Designing a nanobody against a DUF460 domain protein

The target is a DUF460 domain-containing protein from a Candidatus Aenigmatarchaeota archaeon, and the binder is a 121-residue nanobody. None of these binders has been made or tested, so every structure and binding effect is a prediction.

Target sequence: MKTGERQILIGGIDVGLHTSIALLDLSGEIVCLDTLVHPKNSQTLDHMMDCGNVLIMSTDRAKPPSQMKKLASSISAKMILPAKNMTKKKKRLLILDFLEEEIKMNDHEKSALASAIFAYKKFRPSFKKLQDRLEKDKKPHEFERLRNELFLKMVKDINRPFRK

Starting design: QVQLQESGGGLVQAGGSLRLSCAASGRTSNYAIMGWFRQAPGTEREFVAAINRGTGNTYYADSVKGRFTISIDKAKNTVYLQMNSLKPEDTAVYYCAAALSRSNLEDADYWGQGTQVTVSS

Predicted starting complex, target first:
Amino acid sequence: MKTGERQILIGGIDVGLHTSIALLDLSGEIVCLDTLVHPKNSQTLDHMMDCGNVLIMSTDRAKPPSQMKKLASSISAKMILPAKNMTKKKKRLLILDFLEEEIKMNDHEKSALASAIFAYKKFRPSFKKLQDRLEKDKKPHEFERLRNELFLKMVKDINRPFRK
Amino acid sequence: QVQLQESGGGLVQAGGSLRLSCAASGRTSNYAIMGWFRQAPGTEREFVAAINRGTGNTYYADSVKGRFTISIDKAKNTVYLQMNSLKPEDTAVYYCAAALSRSNLEDADYWGQGTQVTVSS
């Protein structure tokens, strides 16, 4: 059942014969972790839209595949990419650090989830700083709204051309 | 470190209803999907129903569609299985499971101990 509500999501994707998709909300909870068998791009897009509003896409490659670029363009998502291709060890350590336990998943799901975590970690220090400030100001109830506003601002600035 | 605790099983006459509960504790934010499986003696464990915590999407085995409803109380990290129009064929031990993905649910990292449901004719 679609909810009609569109939660803001950060996505990691592993494109190939099997395409795996990991979607995190802004609190770092896993909303979706799924593998599609030989999907057309339209099927992948429908799946992501069914989960929510994906504003960020990432992958484990420094040079993203053309299929991923097309997916990101189709939904106007910004891309966050690693400086170099992620090794299996790096992906495993990112996941273990994030989840604080070993959990079963296939290699494609590991790649998708590690990519989502990599992207999420670019925002986490700013979210923590905001949270700490609001706790100090005795306004913790404002965190989710202000975090979402902060995220939207940060996303707009990704890959912005230089201006004088 | 997730623990799952089922409750609500019991003996009921055919046509009756039961509601099962599965309370999750520990680090529950790391998985996306919870569901129910059942196993009668001498049979393989079979999928019953599942729900995605984040989207609210639900999935049902054909044998229970229209009779069973899965729901979640996210604040309590508790999943419910409302079982209506029960048949003797529904007699089984019902297990709760939690996993990162639907494809991993049959071999999930976390399982409850099971609760017996017995439907008499």
């Amino acid at each position: 059942m679609k909810t009609g509500e569109r939660q803001i999501l950060i996505g990691g994707i592993d494109v190939g014969l099997h395409t795996s998709i990991a979607l995190l909300d802004l609190s770092g909870e896993i909303v979706c972790l799924d593998t599609l068998v030989h999907p057309k791009n339209s099927q992948t897009l429908d799946h992501m839209m069914d989960c929510g509003n994906v504003l960020i896409m990432s992958t484990d490659r420094a040079k993203p595949p053309s299929q991923m670029k097309k997916l990101a363009s189709s939904i106007s998502a910004k891309m966050i990419l690693p400086a170099k291709n992620m090794t299996k060890k790096k992906k495993r350590l990112l996941i273990l650090d994030f989840l604080e336990e070993e959990i079963k998943m296939n290699d494609h799901e590991k790649s998708a989830l590690a990519s989502a975590i990599f992207a999420y970690k670019k925002f986490r220090p700013s979210f923590k700083k905001l949270q700490d400030r609001l706790e100090k100001d005795k306004k913790p109830h404002e965190f989710e709204r202000l975090r979402n506003e902060l995220f939207l601002k940060m996303v707009k600035d990704i890959n912005r051309p230089f201006r004088k | 470190q997730v623990q799952l605790q089922e409750s609500g099983g019991g003996l009921v006459q055919a046509g009756g209803s039961l509601r099962l509960s599965c309370a999750a504790s520990g680090r529950t934010s790391n998985y996306a999907i919870m569901g129910w499986f059942r196993q009668a003696p001498g049979t393989e464990r079979e999928f019953v129903a599942a729900i995605n915590r984040g989207t609210g999407n639900t999935y049902y085995a054909d044998s229970v569609k229209g009779r069973f409803t899965i729901s979640i109380d996210k604040a309590k990290n508790t999943v419910y299985l409302q079982m209506n129009s029960l048949k003797p064929e529904d007699t089984a031990v019902y297990y709760c499971a939690a996993a990162l993905s639907r494809s991993n649910l049959e071999d999930a990292d976390y399982w409850g101990q099971g609760t017996q449901v017995t439907v008499s004719s």

Residues are numbered sequentially along each chain, without an antibody numbering scheme. The starting design sits on the target's Val31–Thr35 strand and its Glu100–Asn106 loop. In CDR1, Arg27 forms a salt bridge with target Glu100. In CDR2, Asn52 hydrogen-bonds to the backbone of target Val31, and Arg53 pairs with target Glu29. In CDR3, Leu100 and Ser101 rest against target Leu33, while Asp107 pairs with target Lys104.

Every substitution is in the binder. Each mutant is built from the running best and compared with it, beginning with the starting design.

1. Q: Give me a call on R53D in CDR2: keep, cut, or indifferent? A: Cut; predicted binding worsens sharply. Arg53 forms a salt bridge with target Glu29, whereas the mutant has no reliable bound structure. Aspartate probably turns that attraction into repulsion between two negative charges.

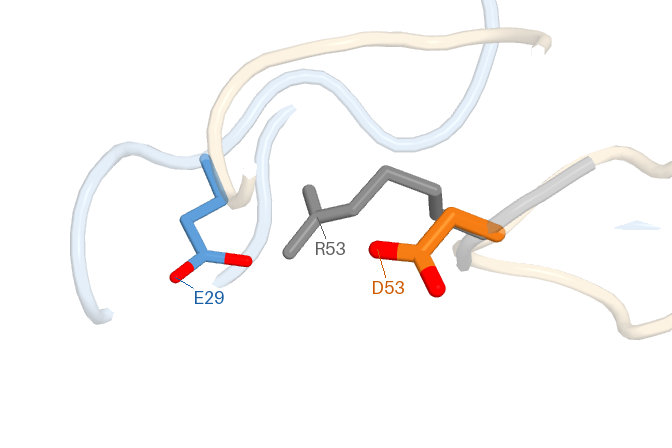
R53D near target Glu29, overlaid on the earlier pose, with the old side chain gray, the new one orange and the target's residues blue. In every panel, a dashed line is a polar contact in that particular model; the description keeps to bonds found in a majority of the models.

2. Q: Are Y31R in CDR1 and N104V in CDR3 a good idea or a bad idea for binding? A: Bad idea; predicted binding drops steeply. Tyr31 only grazes target Ile30, and Asn104 hydrogen-bonds to the backbone of target Lys104. The mutant cannot be placed on the target with confidence, and this result alone cannot assign blame to either substitution.

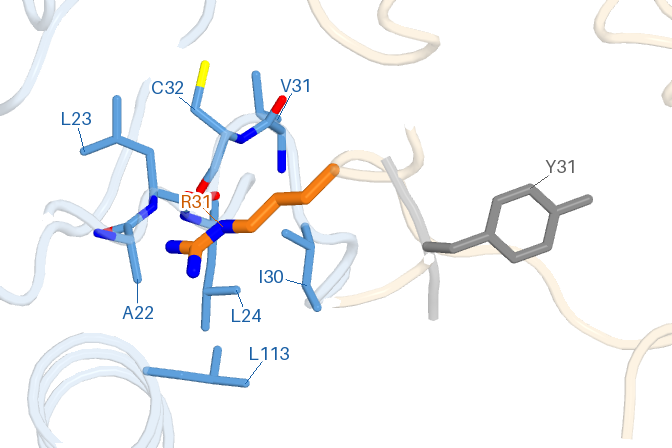
Y31R overlaid on the earlier pose, with target residues including Leu24, Ile30, Val31 and Cys32.

3. Q: True or false: N57R in CDR2 would boost affinity for the target. A: True, predicted affinity goes up, and this mutant becomes the running best. Asn57 brushes target Lys2 and Asp50, while Arg57 brushes only Asp50. Such faint contacts do not explain the gain, though a positive charge may suit the acidic neighbor.

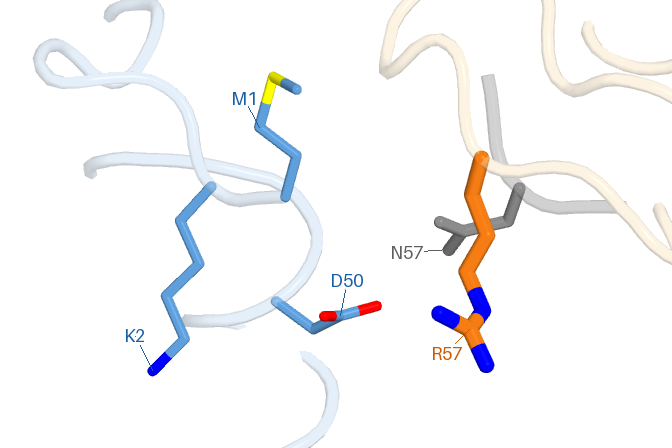
N57R with target Met1, Lys2 and Asp50.

4. Q: What is the call on Y31L in CDR1: keep, cut, or indifferent? A: Cut; modelled binding is much worse, and no dependable pose emerges. Tyr31's light touch on target Ile30 hardly accounts for that. Since both mutants that replace it lose their pose, its ring may help shape the binder's loops.

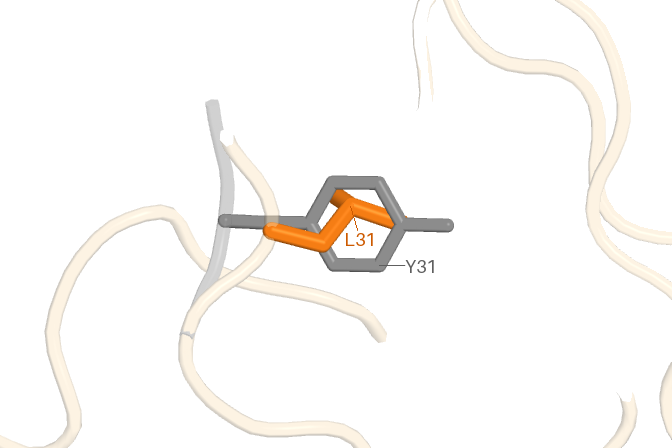
Y31L overlaid on the earlier pose, with no target residue close enough to draw.

5. Q: Good idea or bad idea: N30R in CDR1, G54K in CDR2 and Y110P in CDR3? A: Bad idea; computed binding drops. Arg30 turns Asn30's hydrogen bond with target Glu101 into a salt bridge. Lys54 gives up glycine's backbone bond to target Gln7, but pairs with Glu29, bonds to the Ile30 backbone and lies against Val31. Binder Arg57 also reaches target His47. However, Pro110 loses tyrosine's hydrogen bond and packing with target Glu101, and binder Arg27 lets go of target Phe98 and Glu100. These losses may outweigh the gains, but no substitution is isolated.

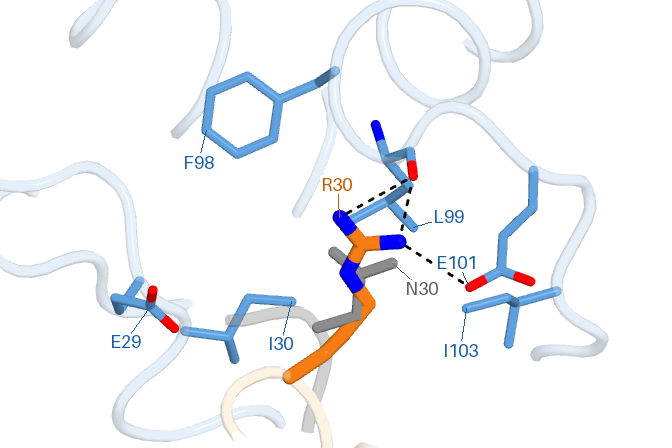
N30R with target residues including Leu99, Glu101 and Ile103.

6. Q: True or false: G54F in CDR2 would raise affinity. A: False; predicted affinity goes far down. Phe54 packs against target Glu29, Ile30 and Val31, but glycine's bond to Gln7 disappears. Binder Arg53 loses its salt bridge to target Glu29, and binder Arg27 and Asn30 each lose a hydrogen bond to the target backbone. A rigid, uncharged ring seems to crowd this acidic spot without replacing the polar interactions it disrupts.

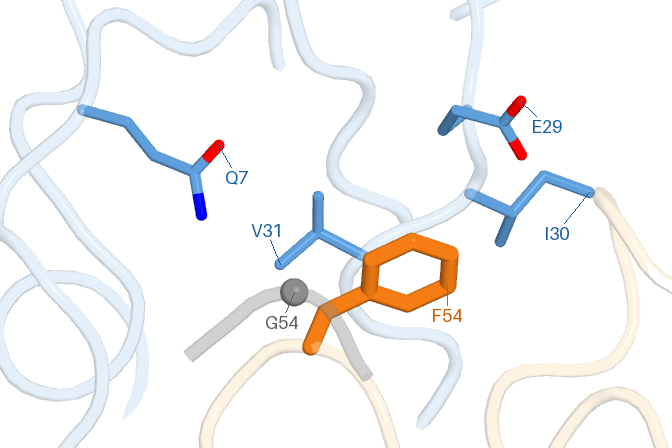
G54F with target Gln7, Glu29, Ile30 and Val31.

7. Q: Keep, cut, or indifferent on N52M in CDR2? A: Indifferent; predicted binding is about flat, so Asn52 stays. Methionine cannot reproduce asparagine's hydrogen bond to the backbone of target Val31 and only skims Val31 and Leu33. Gains in CDR3 may compensate: Leu100 meets target Met105, and Ser101 and Ser103 bond to target Glu109.

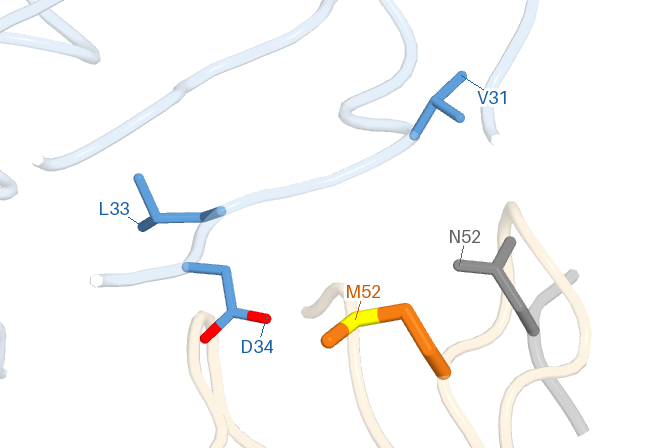
N52M with target Val31, Leu33 and Asp34.

8. Q: Is R27K in CDR1 with G54K in CDR2 a good idea or a bad one? A: Neither, really. Modelled binding holds roughly steady, and the running best stands. Lys27 keeps the salt bridge to target Glu100 but loses arginine's packing and its bonds to the Phe98 and Leu99 backbone. Lys54 again engages target Glu29, Ile30 and Val31, while binder Arg53 loses its bridge to Glu29. The gains and losses may cancel.

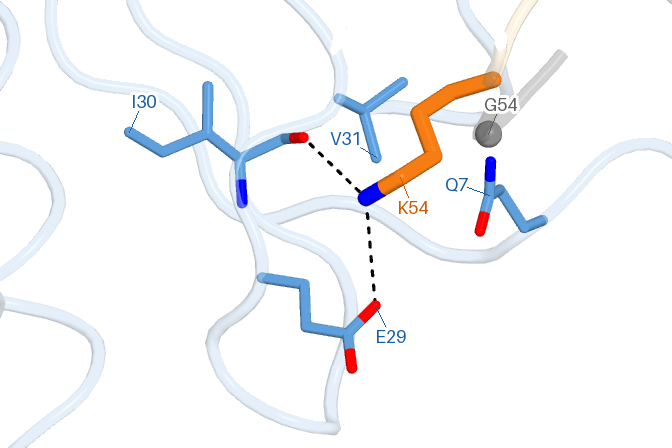
G54K with target Gln7, Glu29, Ile30 and Val31.

9. Q: True or false: L100V in CDR3 would strengthen binding. A: True, computed affinity goes up, making this the running best. Val100 keeps leucine's contacts with target Leu33 and Ile103 and adds Ile30. Binder Asp107 and Asp109 also gain contacts with target Lys104. The shorter hydrophobic side chain may let CDR3 settle more snugly.

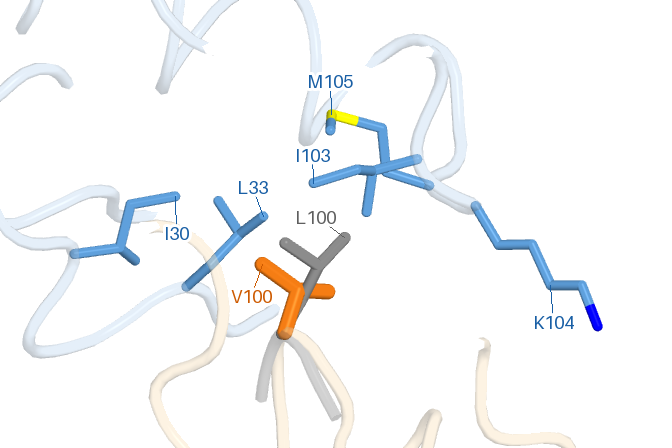
L100V with target Ile30, Leu33, Ile103, Lys104 and Met105.

10. Q: Give me a call on G54R in CDR2 with R102L and N104V in CDR3: keep, cut, or indifferent? A: Keep; predicted binding improves, and all three enter the running best. In place of glycine's bond to target Gln7, Arg54 forms salt bridges with Asp25 and Glu29, bonds to the Ile30 backbone and packs against Val31. Its long, positive side chain appears well matched to these acids. Leu102 just brushes target Leu33, where arginine had no lasting contact. Val104 trades asparagine's hydrogen bond for packing against target Lys104 and Met105. The credit belongs to the set, though valine's presence here further implicates Y31R in mutant 2.

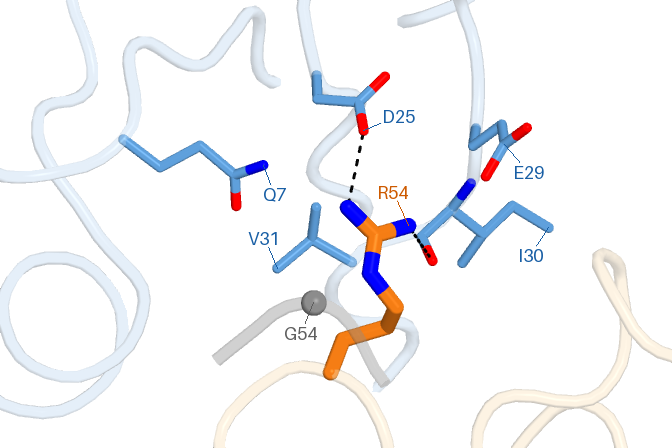
G54R with target Gln7, Asp25, Glu29, Ile30 and Val31.

11. Q: A32I in CDR1 plus T55I in CDR2: good idea or bad idea? A: Good idea; predicted affinity rises, and both join the running best. Ala32 by now scarcely reaches target Ile30 and Val31, whereas Ile32 packs against Ile30 and Cys32. Ile55 keeps threonine's contact with target Cys51, and binder Arg57 gains a bond to the backbone of target His47. Extra hydrophobic surface plausibly fills these sites better, although the two effects cannot be separated.

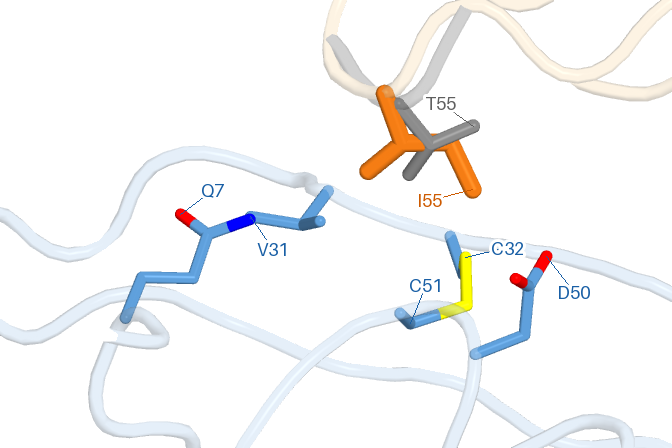
T55I with target residues including Val31, Cys32 and Cys51.

12. Q: True or false: R27I in CDR1 with L102F in CDR3 would boost affinity. A: False; expected affinity stays about level, and neither is carried forward. Ile27 forfeits arginine's salt bridge to target Glu100 and its bond to the Leu99 backbone. Phe102 only grazes target Leu33 and Asp34, where leucine has no stable contact. Binder Thr28 takes over from Tyr31 at target Glu101, so CDR1 seems able to rearrange and absorb the loss.

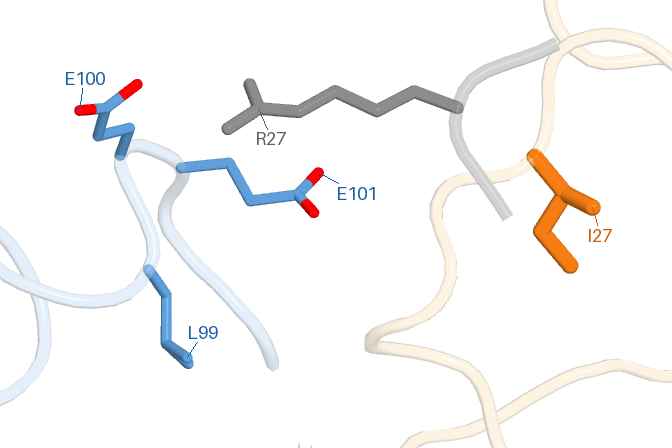
R27I with target Leu99, Glu100 and Glu101.

13. Q: Keep, cut, or indifferent on R54G in CDR2 with D107G in CDR3? A: Cut; predicted binding worsens. Gly54 loses arginine's hold on target Asp25, Ile30 and Val31. Gly107 keeps a backbone bond to target Lys104 but loses the salt bridge, which binder Asp109 picks up at the expense of its other contacts there. Position 54 is the likelier cause, since its losses go unreplaced.

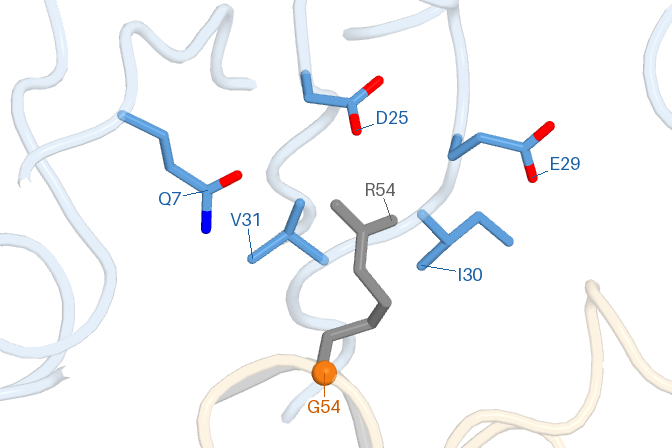
R54G with target Gln7, Asp25, Glu29, Ile30 and Val31.

14. Q: Are Y59H in CDR2 and S101Y in CDR3 a good idea or a bad idea? A: Bad idea; modelled binding drops sharply, leaving no trustworthy pose. Tyr59 lightly touches target Asp34, while Ser101 fits against target Leu33 and hydrogen-bonds to Glu109. Tyrosine may be too large for serine's place, but the histidine could also contribute.

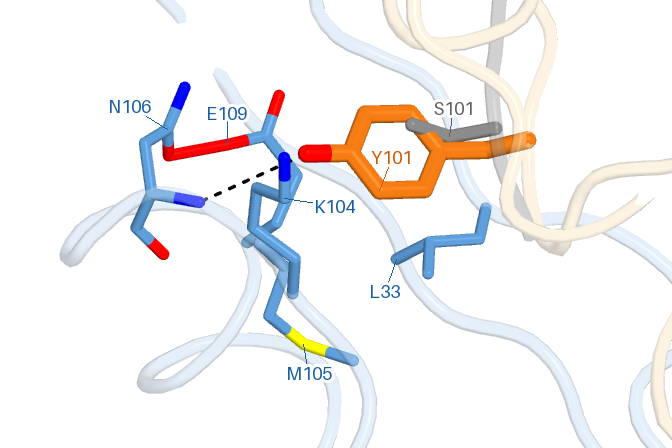
S101Y with target Leu33, Lys104, Met105, Asn106 and Glu109.

15. Q: True or false: S101N in CDR3 would increase affinity. A: False; predicted affinity goes down a long way. Asn101 retains serine's contacts with target Leu33 and Glu109 and even adds a bond to the Leu33 backbone. Yet binder Val100 loses target Met105, binder Ser103 loses target Asn106, and binder Asp109 loses its bond to target Lys104. Even modest extra bulk here seems to nudge CDR3 out of place.

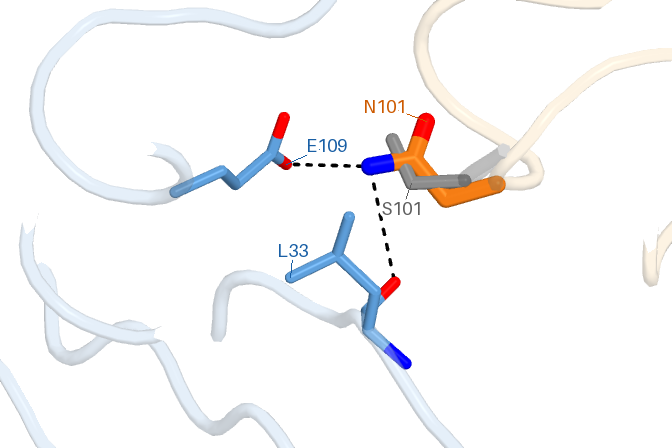
S101N with target Leu33 and Glu109.

16. Q: What is the call on D107S in CDR3: keep, cut, or indifferent? A: Indifferent; computed binding is essentially flat, so Asp107 stays. Ser107 keeps the backbone bond to target Lys104, and binder Asp109 again takes over the salt bridge. The same handover occurs in mutant 13, which strengthens the inference that its decline comes from losing Arg54.

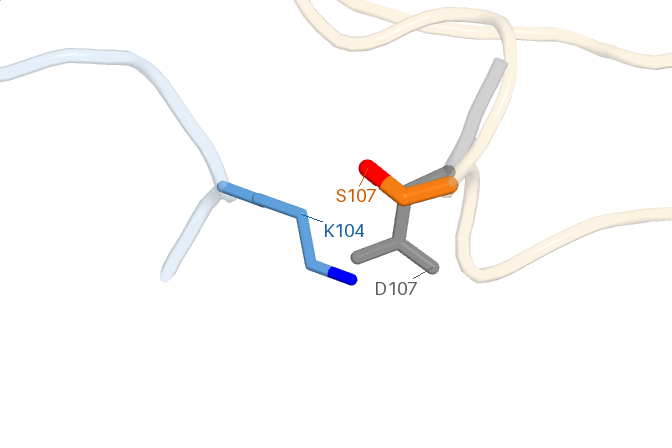
D107S with target Lys104.

17. Q: Y59F in CDR2: good idea or bad idea for binding? A: Neither, really. Predicted binding holds about steady, and Tyr59 remains. Removing the hydroxyl ends a marginal contact with target Asp34, and binder Asp109 loses its bond to the backbone of target Lys104. Neither appears to matter much.

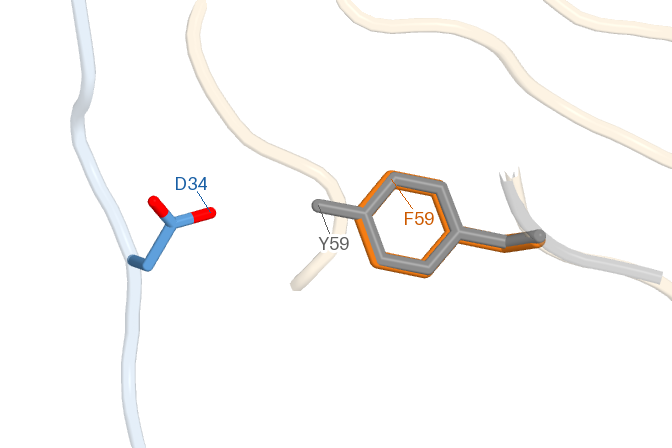
Y59F with target Asp34.

The overall best is mutant 11, which carries A32I, G54R, T55I, N57R, L100V, R102L and N104V. Its interface is modelled with confidence, and its predicted binding is far better than the starting design's.

Final design: QVQLQESGGGLVQAGGSLRLSCAASGRTSNYIIMGWFRQAPGTEREFVAAINRRIGRTYYADSVKGRFTISIDKAKNTVYLQMNSLKPEDTAVYYCAAAVSLSVLEDADYWGQGTQVTVSS

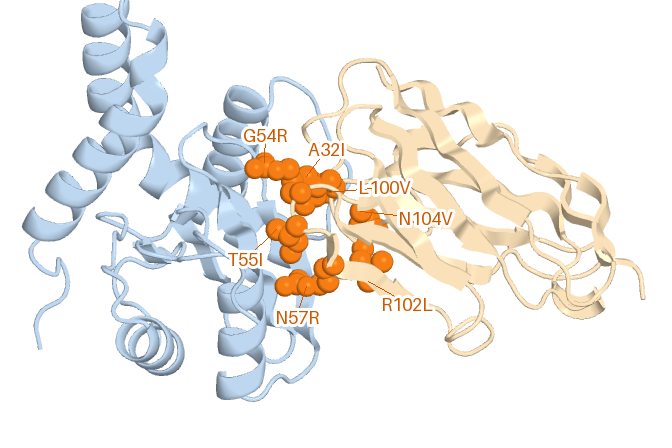
The whole final complex, with the target pale blue, the binder pale orange and side chains that differ from the start as orange spheres.

The predictions favor positive charge in CDR2 facing the target's acids. In the final model, binder Arg54 pairs with target Asp25, while binder Arg57 pairs with target Asp34 and Asp50 and also holds His47.

They also favor branched hydrophobic side chains on the target's nonpolar surface: binder Ile32 against Ile30 and Cys32, binder Ile55 against Cys51, binder Val100 against Leu33, Ile103 and Met105, and binder Val104 against Lys104 and Met105. Several of these arrive alongside other substitutions, so their individual worth is uncertain.

Binder position 101 appears to need a small polar residue, with serine fitting against target Leu33 and Glu109. Target Lys104 seems content with an acid at either binder position 107 or 109, and binder positions 27, 52, 59 and 102 tolerate some change. The predictions advise against replacing binder Tyr31, putting an acid at 53, placing an aromatic ring at 54 or enlarging Ser101.